# Side-chain swaps in a nanobody modelled against fructose PTS subunit IIA

The target is subunit IIA of a fructose PTS transporter from Bacillota, or possibly one domain of it: MNKEIFNEEHILFDTTSTTQDEAFKSIASFAFEKGYVSDKEEFYNGLKQREEEATTGFKDHIAIPHSKNKAVLKPGMFLVKFANDIPWNALDQKDVKVGFALTIPEEGATEHLKLLSLIARKLIDNQFREGILNENEPNKLAEIIDEISF

The starting binder is a nanobody (VHH): QVQLVESGGGLVQAGGSLRLACIASGRDFSDFAMAWFRQAPGKEREFVAAINWNGDKTYYGESVKGRFTISRDNAKNTVYLQMNRLKPEDTAVYFCAANIPFVPYASHPELALFWGQGTQVTVSS

Predicted starting complex, target first:
């Protein structure tokens, strides 16, 4: 597994967000603090613009917010666990509890978008999905995420 | 876990029409963006058309725009490709693909989650 893409320090426990807009701001700030984006406002705007095309709310309380964005310095994945259920207009109309957030550089974007497909494919697996939803210890969450072949 | 089965291919004269169908089994079809790709012998797989999970947006490759129409019936777990004014260069194996409903990516074959086995379309002059 590529630790630059994901490691235990990429897990955010968001205790305050109650809206998608707040969730996007929280994600953008976290990615900025971790050195994955050069401008948190620009990445936040990219998340919003991407969401306007079609929902990133997948199913069963999970979303995959992402942006291909000029502010992205390096590809990354962040796991966000929300304490409050977030309305997301998801495919099944359920509120979101967990987000897999992706930073996607503009250069080489197609290769980096393959991670999106890998995550989506793994999220079809009920055991994986339930594990992510129910586990709250960072090291155990990271072990579950290692099941995704990066 | 999801099987896609194409049908409706065959031999047709230039200027004719065919309607392809792709039936999904094993899963709720309404959760996917769907696409058609085609591949002629010795060539790379080419994007043909894509449709959003609820049918509200469609996209077409330039070589088929205005001649082909993609549609879906989520109650029947089926996506269709209506092919009109067929030309010999439309001869190919046509593949149905399912993707997550992130519509900007449906035209990228490397991002598809599931593929059908393909159906042959042959257009004679």
């Amino acid at each position: 597994m590529n630790k630059e893409i994901f490691n235990e320090e990429h897990i955010l426990f968001d205790t305050t967000s109650t809206t998608q807009d707040e969730a996007f701001k929280s994600i953008a700030s976290f990615a900025f603090e971790k050195g994955y984006v050069s401008d948190k406002e620009e990445f936040y705007n990219g998340l919003k613009q991407r969401e306007e095309e079609a929902t990133t709310g997948f199913k069963d309380h999970i979303a995959i917010p992402h942006s291909k964005n000029k502010a992205v310095l390096k590809p990354g994945m962040f796991l966000v666990k929300f304490a409050n259920d977030i309305p997301w207009n998801a495919l099944d109309q359920k509120d979101v509890k967990v987000g897999f957030a992706l930073t996607i550089p503009e250069e080489g974007a197609t290769e980096h978008l393959k991670l999106l497909s890998l995550i989506a494919r793994k999220l079809i697996d009920n055991q994986f999905r339930e594990g992510i939803l129910n586990e709250n210890e960072p090291n155990k969450l990271a072990e579950i995420i290692d099941e995704i072949s990066f | 876990q999801v099987q896609l089965v194409e049908s409706g291919g065959g031999l047709v004269q230039a200027g004719g029409s065919l309607r392809l169908a792709c039936i999904a089994s094993g899963r709720d079809f309404s959760d996917f963006a769907m696409a058609w790709f085609r591949q002629a012998p010795g060539k790379e797989r080419e994007f043909v058309a894509a449709i959003n999970w609820n049918g509200d947006k469609t996209y077409y490759g330039e070589s088929v725009k205005g001649r082909f129409t993609i549609s879906r019936d989520n109650a029947k777990n089926t996506v269709y490709l209506q092919m009109n004014r067929l030309k010999p260069e439309d001869t190919a194996v046509y593949f149905c693909a399912a993707n997550i409903p992130f519509v900007p990516y449906a035209s990228h074959p490397e991002l598809a989650l599931f593929w059908g086995q393909g159906t042959q379309v042959t257009v004679s002059s």

The site is mostly helical. Target T110, L113, K114, L116, S117, A120, R121 and I124 present a mixed nonpolar and polar surface to the binder's third recognition loop, CDR3, which also reaches target H66 on a strand. Target loop residues K59 and L91 meet CDR1 and CDR2, respectively. Numbering is sequential along each chain and follows no antibody scheme.

Every statement about binding rests on a computed assessment of predicted structures, and nothing is measured. Each round alters the template, meaning the best design so far.

1. P101R/E110D changes two CDR3 residues: the proline lies against target F58 and L91, and the glutamate against target T110 and K114. The predicted effect is negative, and the starting design remains the template. No reliable binding geometry emerges, and the contributions of the two swaps cannot be separated.

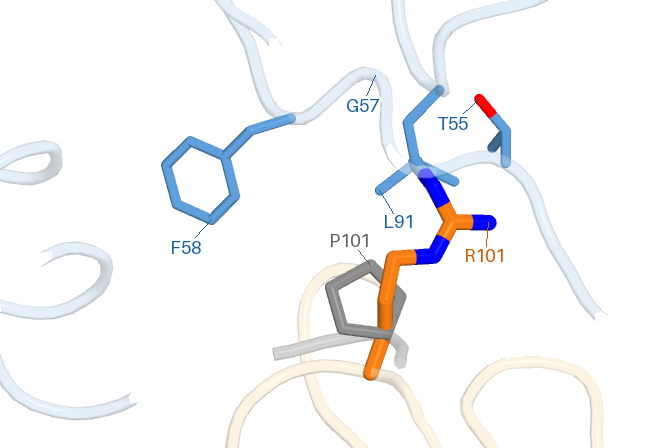
P101R near target T55, G57, F58 and L91, with the old side chain in gray, the new one in orange and target residues in blue. Dashes in these pictures mark polar contacts in a single prediction; the text follows the consensus of the predictions, so the two can differ.

2. P101K alone replaces the proline beside target F58 and L91. Predicted affinity is lower, so the swap is dropped. The variant's placement is uncertain, but a charged side chain plausibly fits poorly between these nonpolar neighbours.

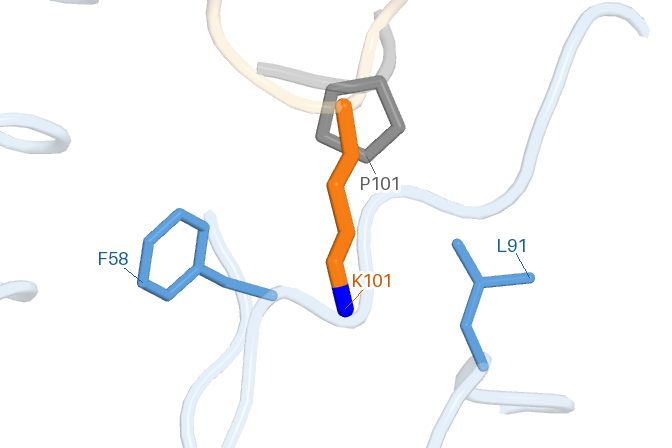
P101K beside target F58 and L91.

3. V103I/L111Y enlarges two CDR3 side chains. The valine only grazes target A54, while the leucine rests on target L113 and K114 and makes a backbone hydrogen bond to target S117. The pair is predicted to destabilize the complex and is set aside. Crowding is a possible cause, though there is no dependable model to locate it.

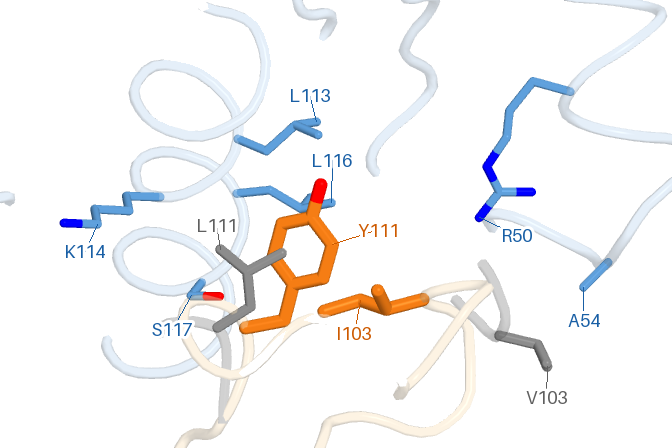
V103I/L111Y with target R50, A54, L113, K114, L116 and S117.

4. L113N puts a small amide in place of the CDR3 leucine that contacts target S117 and R121, with a backbone hydrogen bond to the latter. The variant is predicted to bind more weakly, and the template stands. Its contacts are unresolved, so lost nonpolar packing is only a likely explanation.

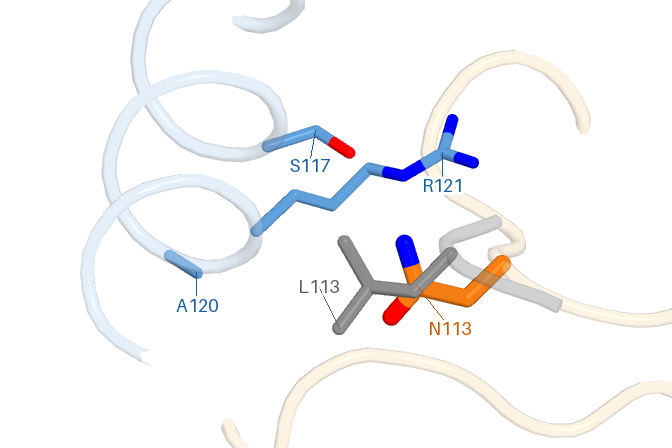
Binder swap L113N near target S117, A120 and R121.

5. D31V replaces the CDR1 aspartate that forms a salt bridge with target K59. Predicted affinity is about the same, and the swap is not adopted. Valine brushes target F58 and L91, and binder L113 gains contact with target A120. Either the salt bridge contributes little or these small gains offset its loss.

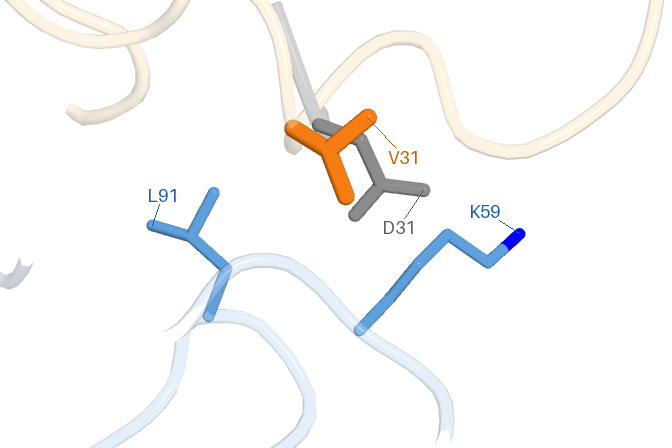
D31V with target K59 and L91.

6. P101L offers a different side chain where the proline meets target F58 and L91. The predicted effect is neutral, leaving the template unchanged. The binder shifts, and leucine settles on target I64 and L116. Binder I100 trades target L116 for I124, while binder E110 and L111 lose target K114. Taken with the lysine result, this suggests that nonpolar character matters more here than the proline ring.

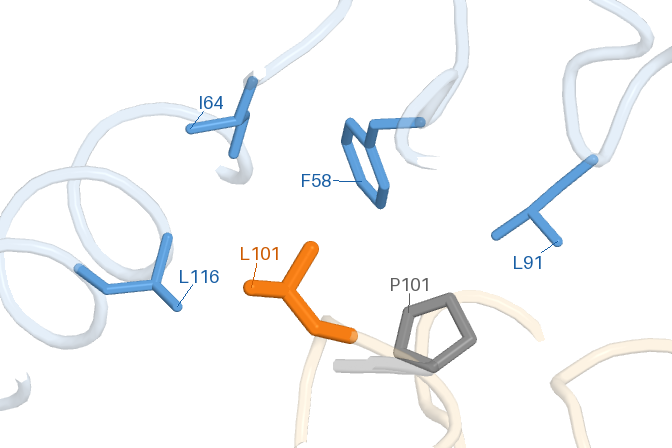
P101L among target F58, I64, L91 and L116.

7. L113Q substitutes glutamine for the binder leucine next to target S117 and R121. The swap is predicted to destabilize the complex and is discarded. The binder cannot be placed with confidence, but the similar outcomes for two amides point to a preference for a hydrophobic side chain.

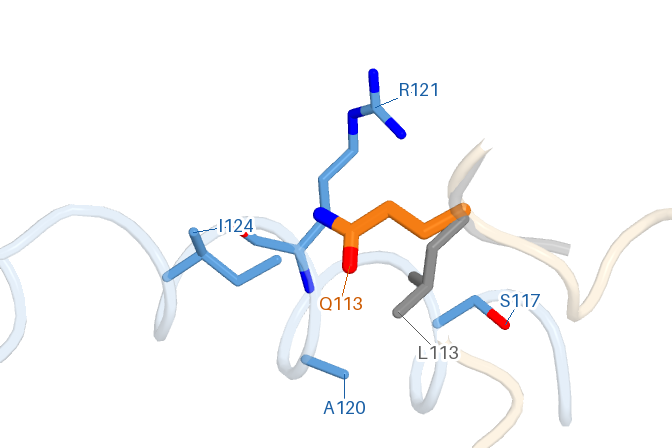
Binder swap L113Q, overlaid on the template's pose, with target S117, A120, R121 and I124.

8. H108P/E110V alters a CDR3 histidine that lightly touches target T110 and the glutamate lying on target T110 and K114. Predicted affinity is lower, and neither swap is kept. No trustworthy pose is available. Proline may constrain the loop, or valine may forfeit an attraction to the target lysine.

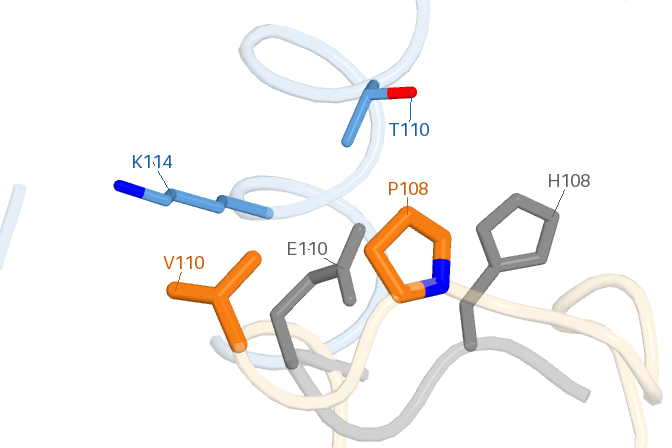
H108P/E110V near target T110 and K114.

9. L113I moves the branch point of the binder side chain that meets target S117 and R121. The variant is predicted to bind about as tightly, and leucine stays. Isoleucine keeps the packing and backbone hydrogen bond with target R121 but loses S117, while binder F32 reaches target I124. Preserved hydrophobicity probably explains why it is tolerated where the amides are not.

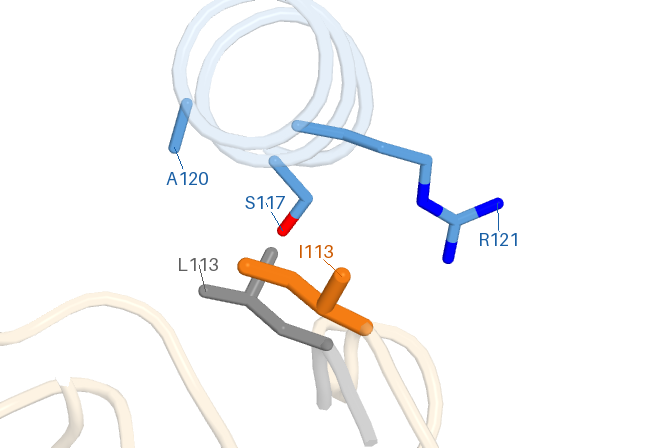
Binder swap L113I beside target S117, A120 and R121.

10. Y105F removes the hydroxyl from a CDR3 tyrosine that hydrogen-bonds to target H66 and sits against target H66, L113 and L116. The predicted effect is negative, so tyrosine is retained. Although the variant's geometry is uncertain, only the hydroxyl differs, which implicates the hydrogen bond.

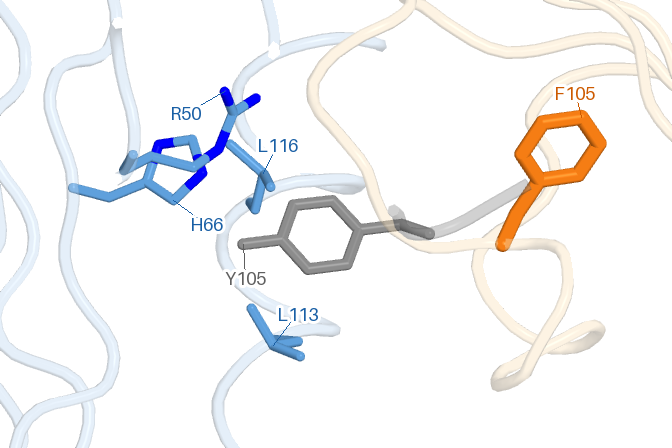
Y105F, overlaid on the template's pose, with target R50, H66, L113 and L116.

11. L111M replaces the binder leucine that touches target L113 and K114 and has a backbone hydrogen bond to target S117. Predicted affinity hardly changes, and the template is kept. Methionine lies along target L113, L116 and S117 without that bond. A flexible nonpolar chain seems able to find comparable packing on the helix.

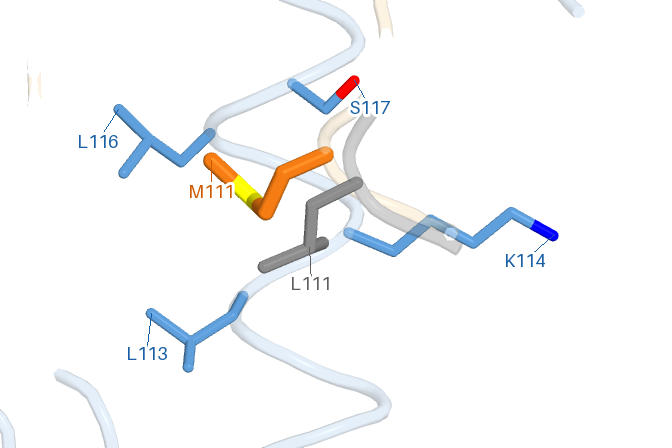
L111M against target L113, K114, L116 and S117.

12. F102Y adds a hydroxyl to the CDR3 ring that contacts target T55, T56, I64, H66 and L116. The variant is predicted to bind far more tightly and becomes the template. The ring now lies against target R50, E53 and A54 and hydrogen-bonds to E53. Binder F32 gains target I124 and binder L113 gains target A120, while binder I100 loses A120 and binder P101 loses target F58. The likely benefit is that tyrosine can both cover this polar helical patch and donate a hydrogen bond, though the other adjustments may contribute.

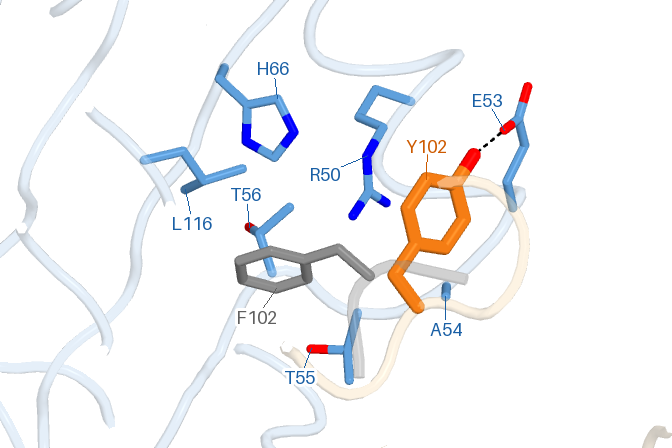
F102Y with target R50, E53, A54, T55, T56, H66 and L116.

13. Y102S exchanges the new tyrosine, seated on target R50, E53 and A54, for a small residue that also carries a hydroxyl. Predicted affinity is much lower, and Y102 stays. Serine hydrogen-bonds to target R50 but lacks the ring's packing and the bond to E53. Binder P104 and Y105 pick up target E53 and R50, respectively, while binder F32 and L111 lose target I124 and K114. A hydroxyl apparently needs the ring's reach and surface to serve well here.

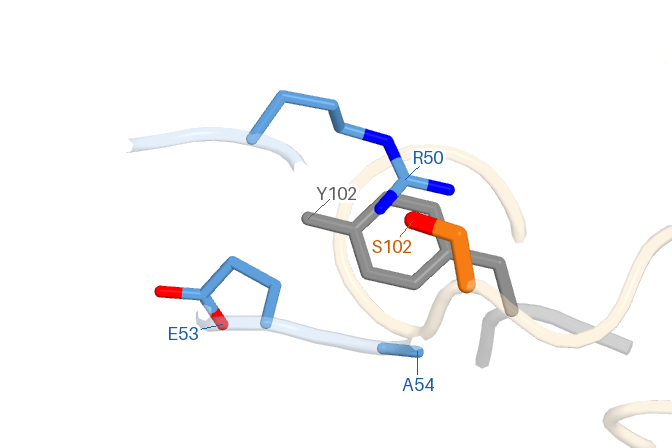
Y102S near target R50, E53 and A54.

14. A112V/L113I changes adjacent CDR3 residues. The alanine has no persistent target contact, whereas the leucine touches target S117 and A120 and makes a backbone hydrogen bond to target R121. The predicted effect is strongly negative, and the pair is rejected. Valine makes no lasting contact either, isoleucine engages only R121, and binder P101 regains target F58. These changes do not readily explain so large a loss. L113I alone is neutral on the earlier template, so the valine, the combination or the Y102 background could be responsible.

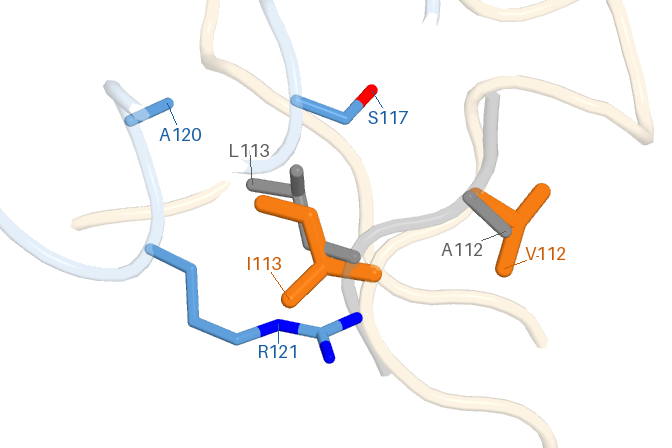
Binder swaps A112V/L113I with target S117, A120 and R121.

15. D31Y/S107R replaces the CDR1 aspartate paired with target K59 and a CDR3 serine that has no regular target partner. The pair is predicted to stabilize the complex, and both swaps join Y102 in the template. Y31 spreads across target K59, L91 and D92, binder D28 comes into contact with K59, and R107 finds no consistent partner. Broader packing on the target loops is a plausible reason, but neither swap is tested alone, so neither can take the credit.

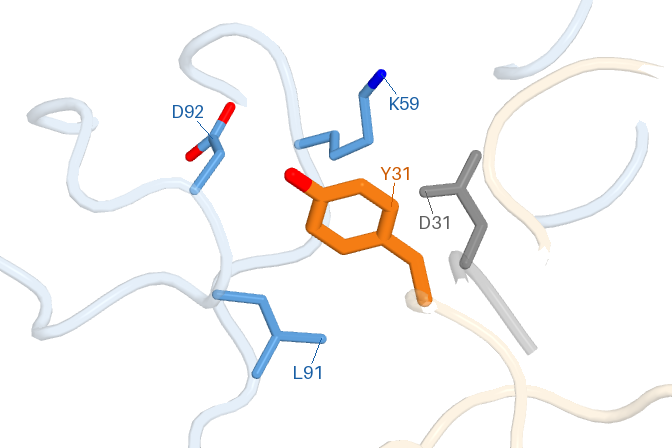
D31Y beside target K59, L91 and D92.

16. F114I replaces the CDR3 phenylalanine that now rests on target R121 and I124. The variant is predicted to bind more weakly and is not carried forward. Isoleucine only skims I124, and binder D28 loses its packing against target K59. The broad ring probably spans a stretch of helix that the shorter side chain cannot.

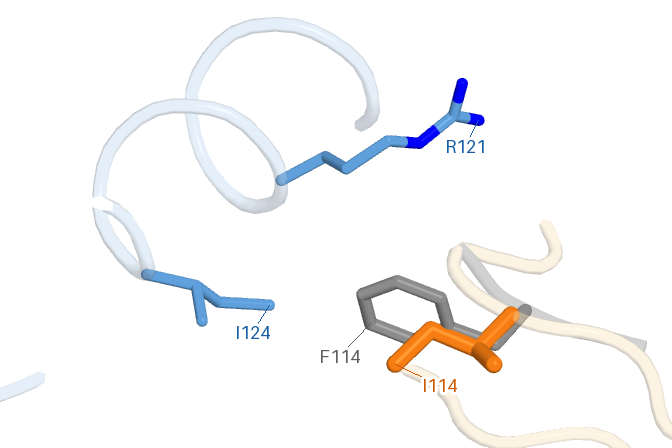
F114I near target R121 and I124.

The best design overall carries D31Y/F102Y/S107R, with a confidently modelled interface and far higher predicted affinity than the start: QVQLVESGGGLVQAGGSLRLACIASGRDFSYFAMAWFRQAPGKEREFVAAINWNGDKTYYGESVKGRFTISRDNAKNTVYLQMNRLKPEDTAVYFCAANIPYVPYARHPELALFWGQGTQVTVSS

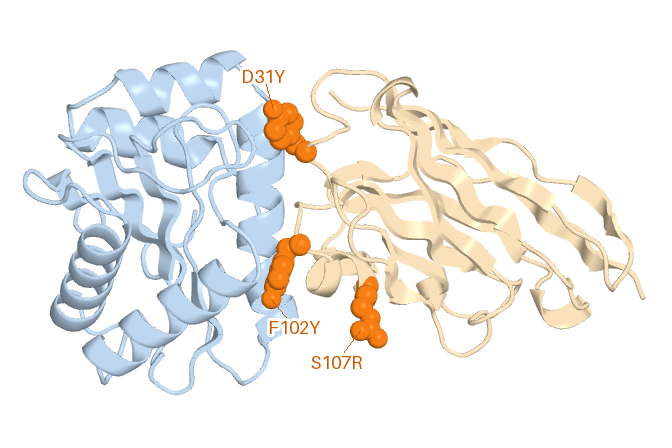
The whole final complex, with the target in pale blue, the binder in pale orange and the D31Y/F102Y/S107R side chains as orange spheres.

The predictions favor an interface carried by CDR3, with two tyrosines that combine ring packing and hydrogen bonding: Y102 at target E53 and Y105 at target H66. Along the target's helical surface from T110 to I124, they favor nonpolar side chains at binder 111 and 113, and phenylalanine over isoleucine at 114. Binder E110 also lies on this surface, though its importance is never isolated. At the target loops, binder 101 accepts proline or leucine, and the best design sets Y31, introduced together with R107, against target K59, L91 and D92, while binder D28 forms a salt bridge with K59. The changes to avoid, by these predictions, are a positive charge at binder 101, an amide at 113, the A112V/L113I pair, and loss of either the hydroxyl at 102 or 105 or the ring at 102 or 114.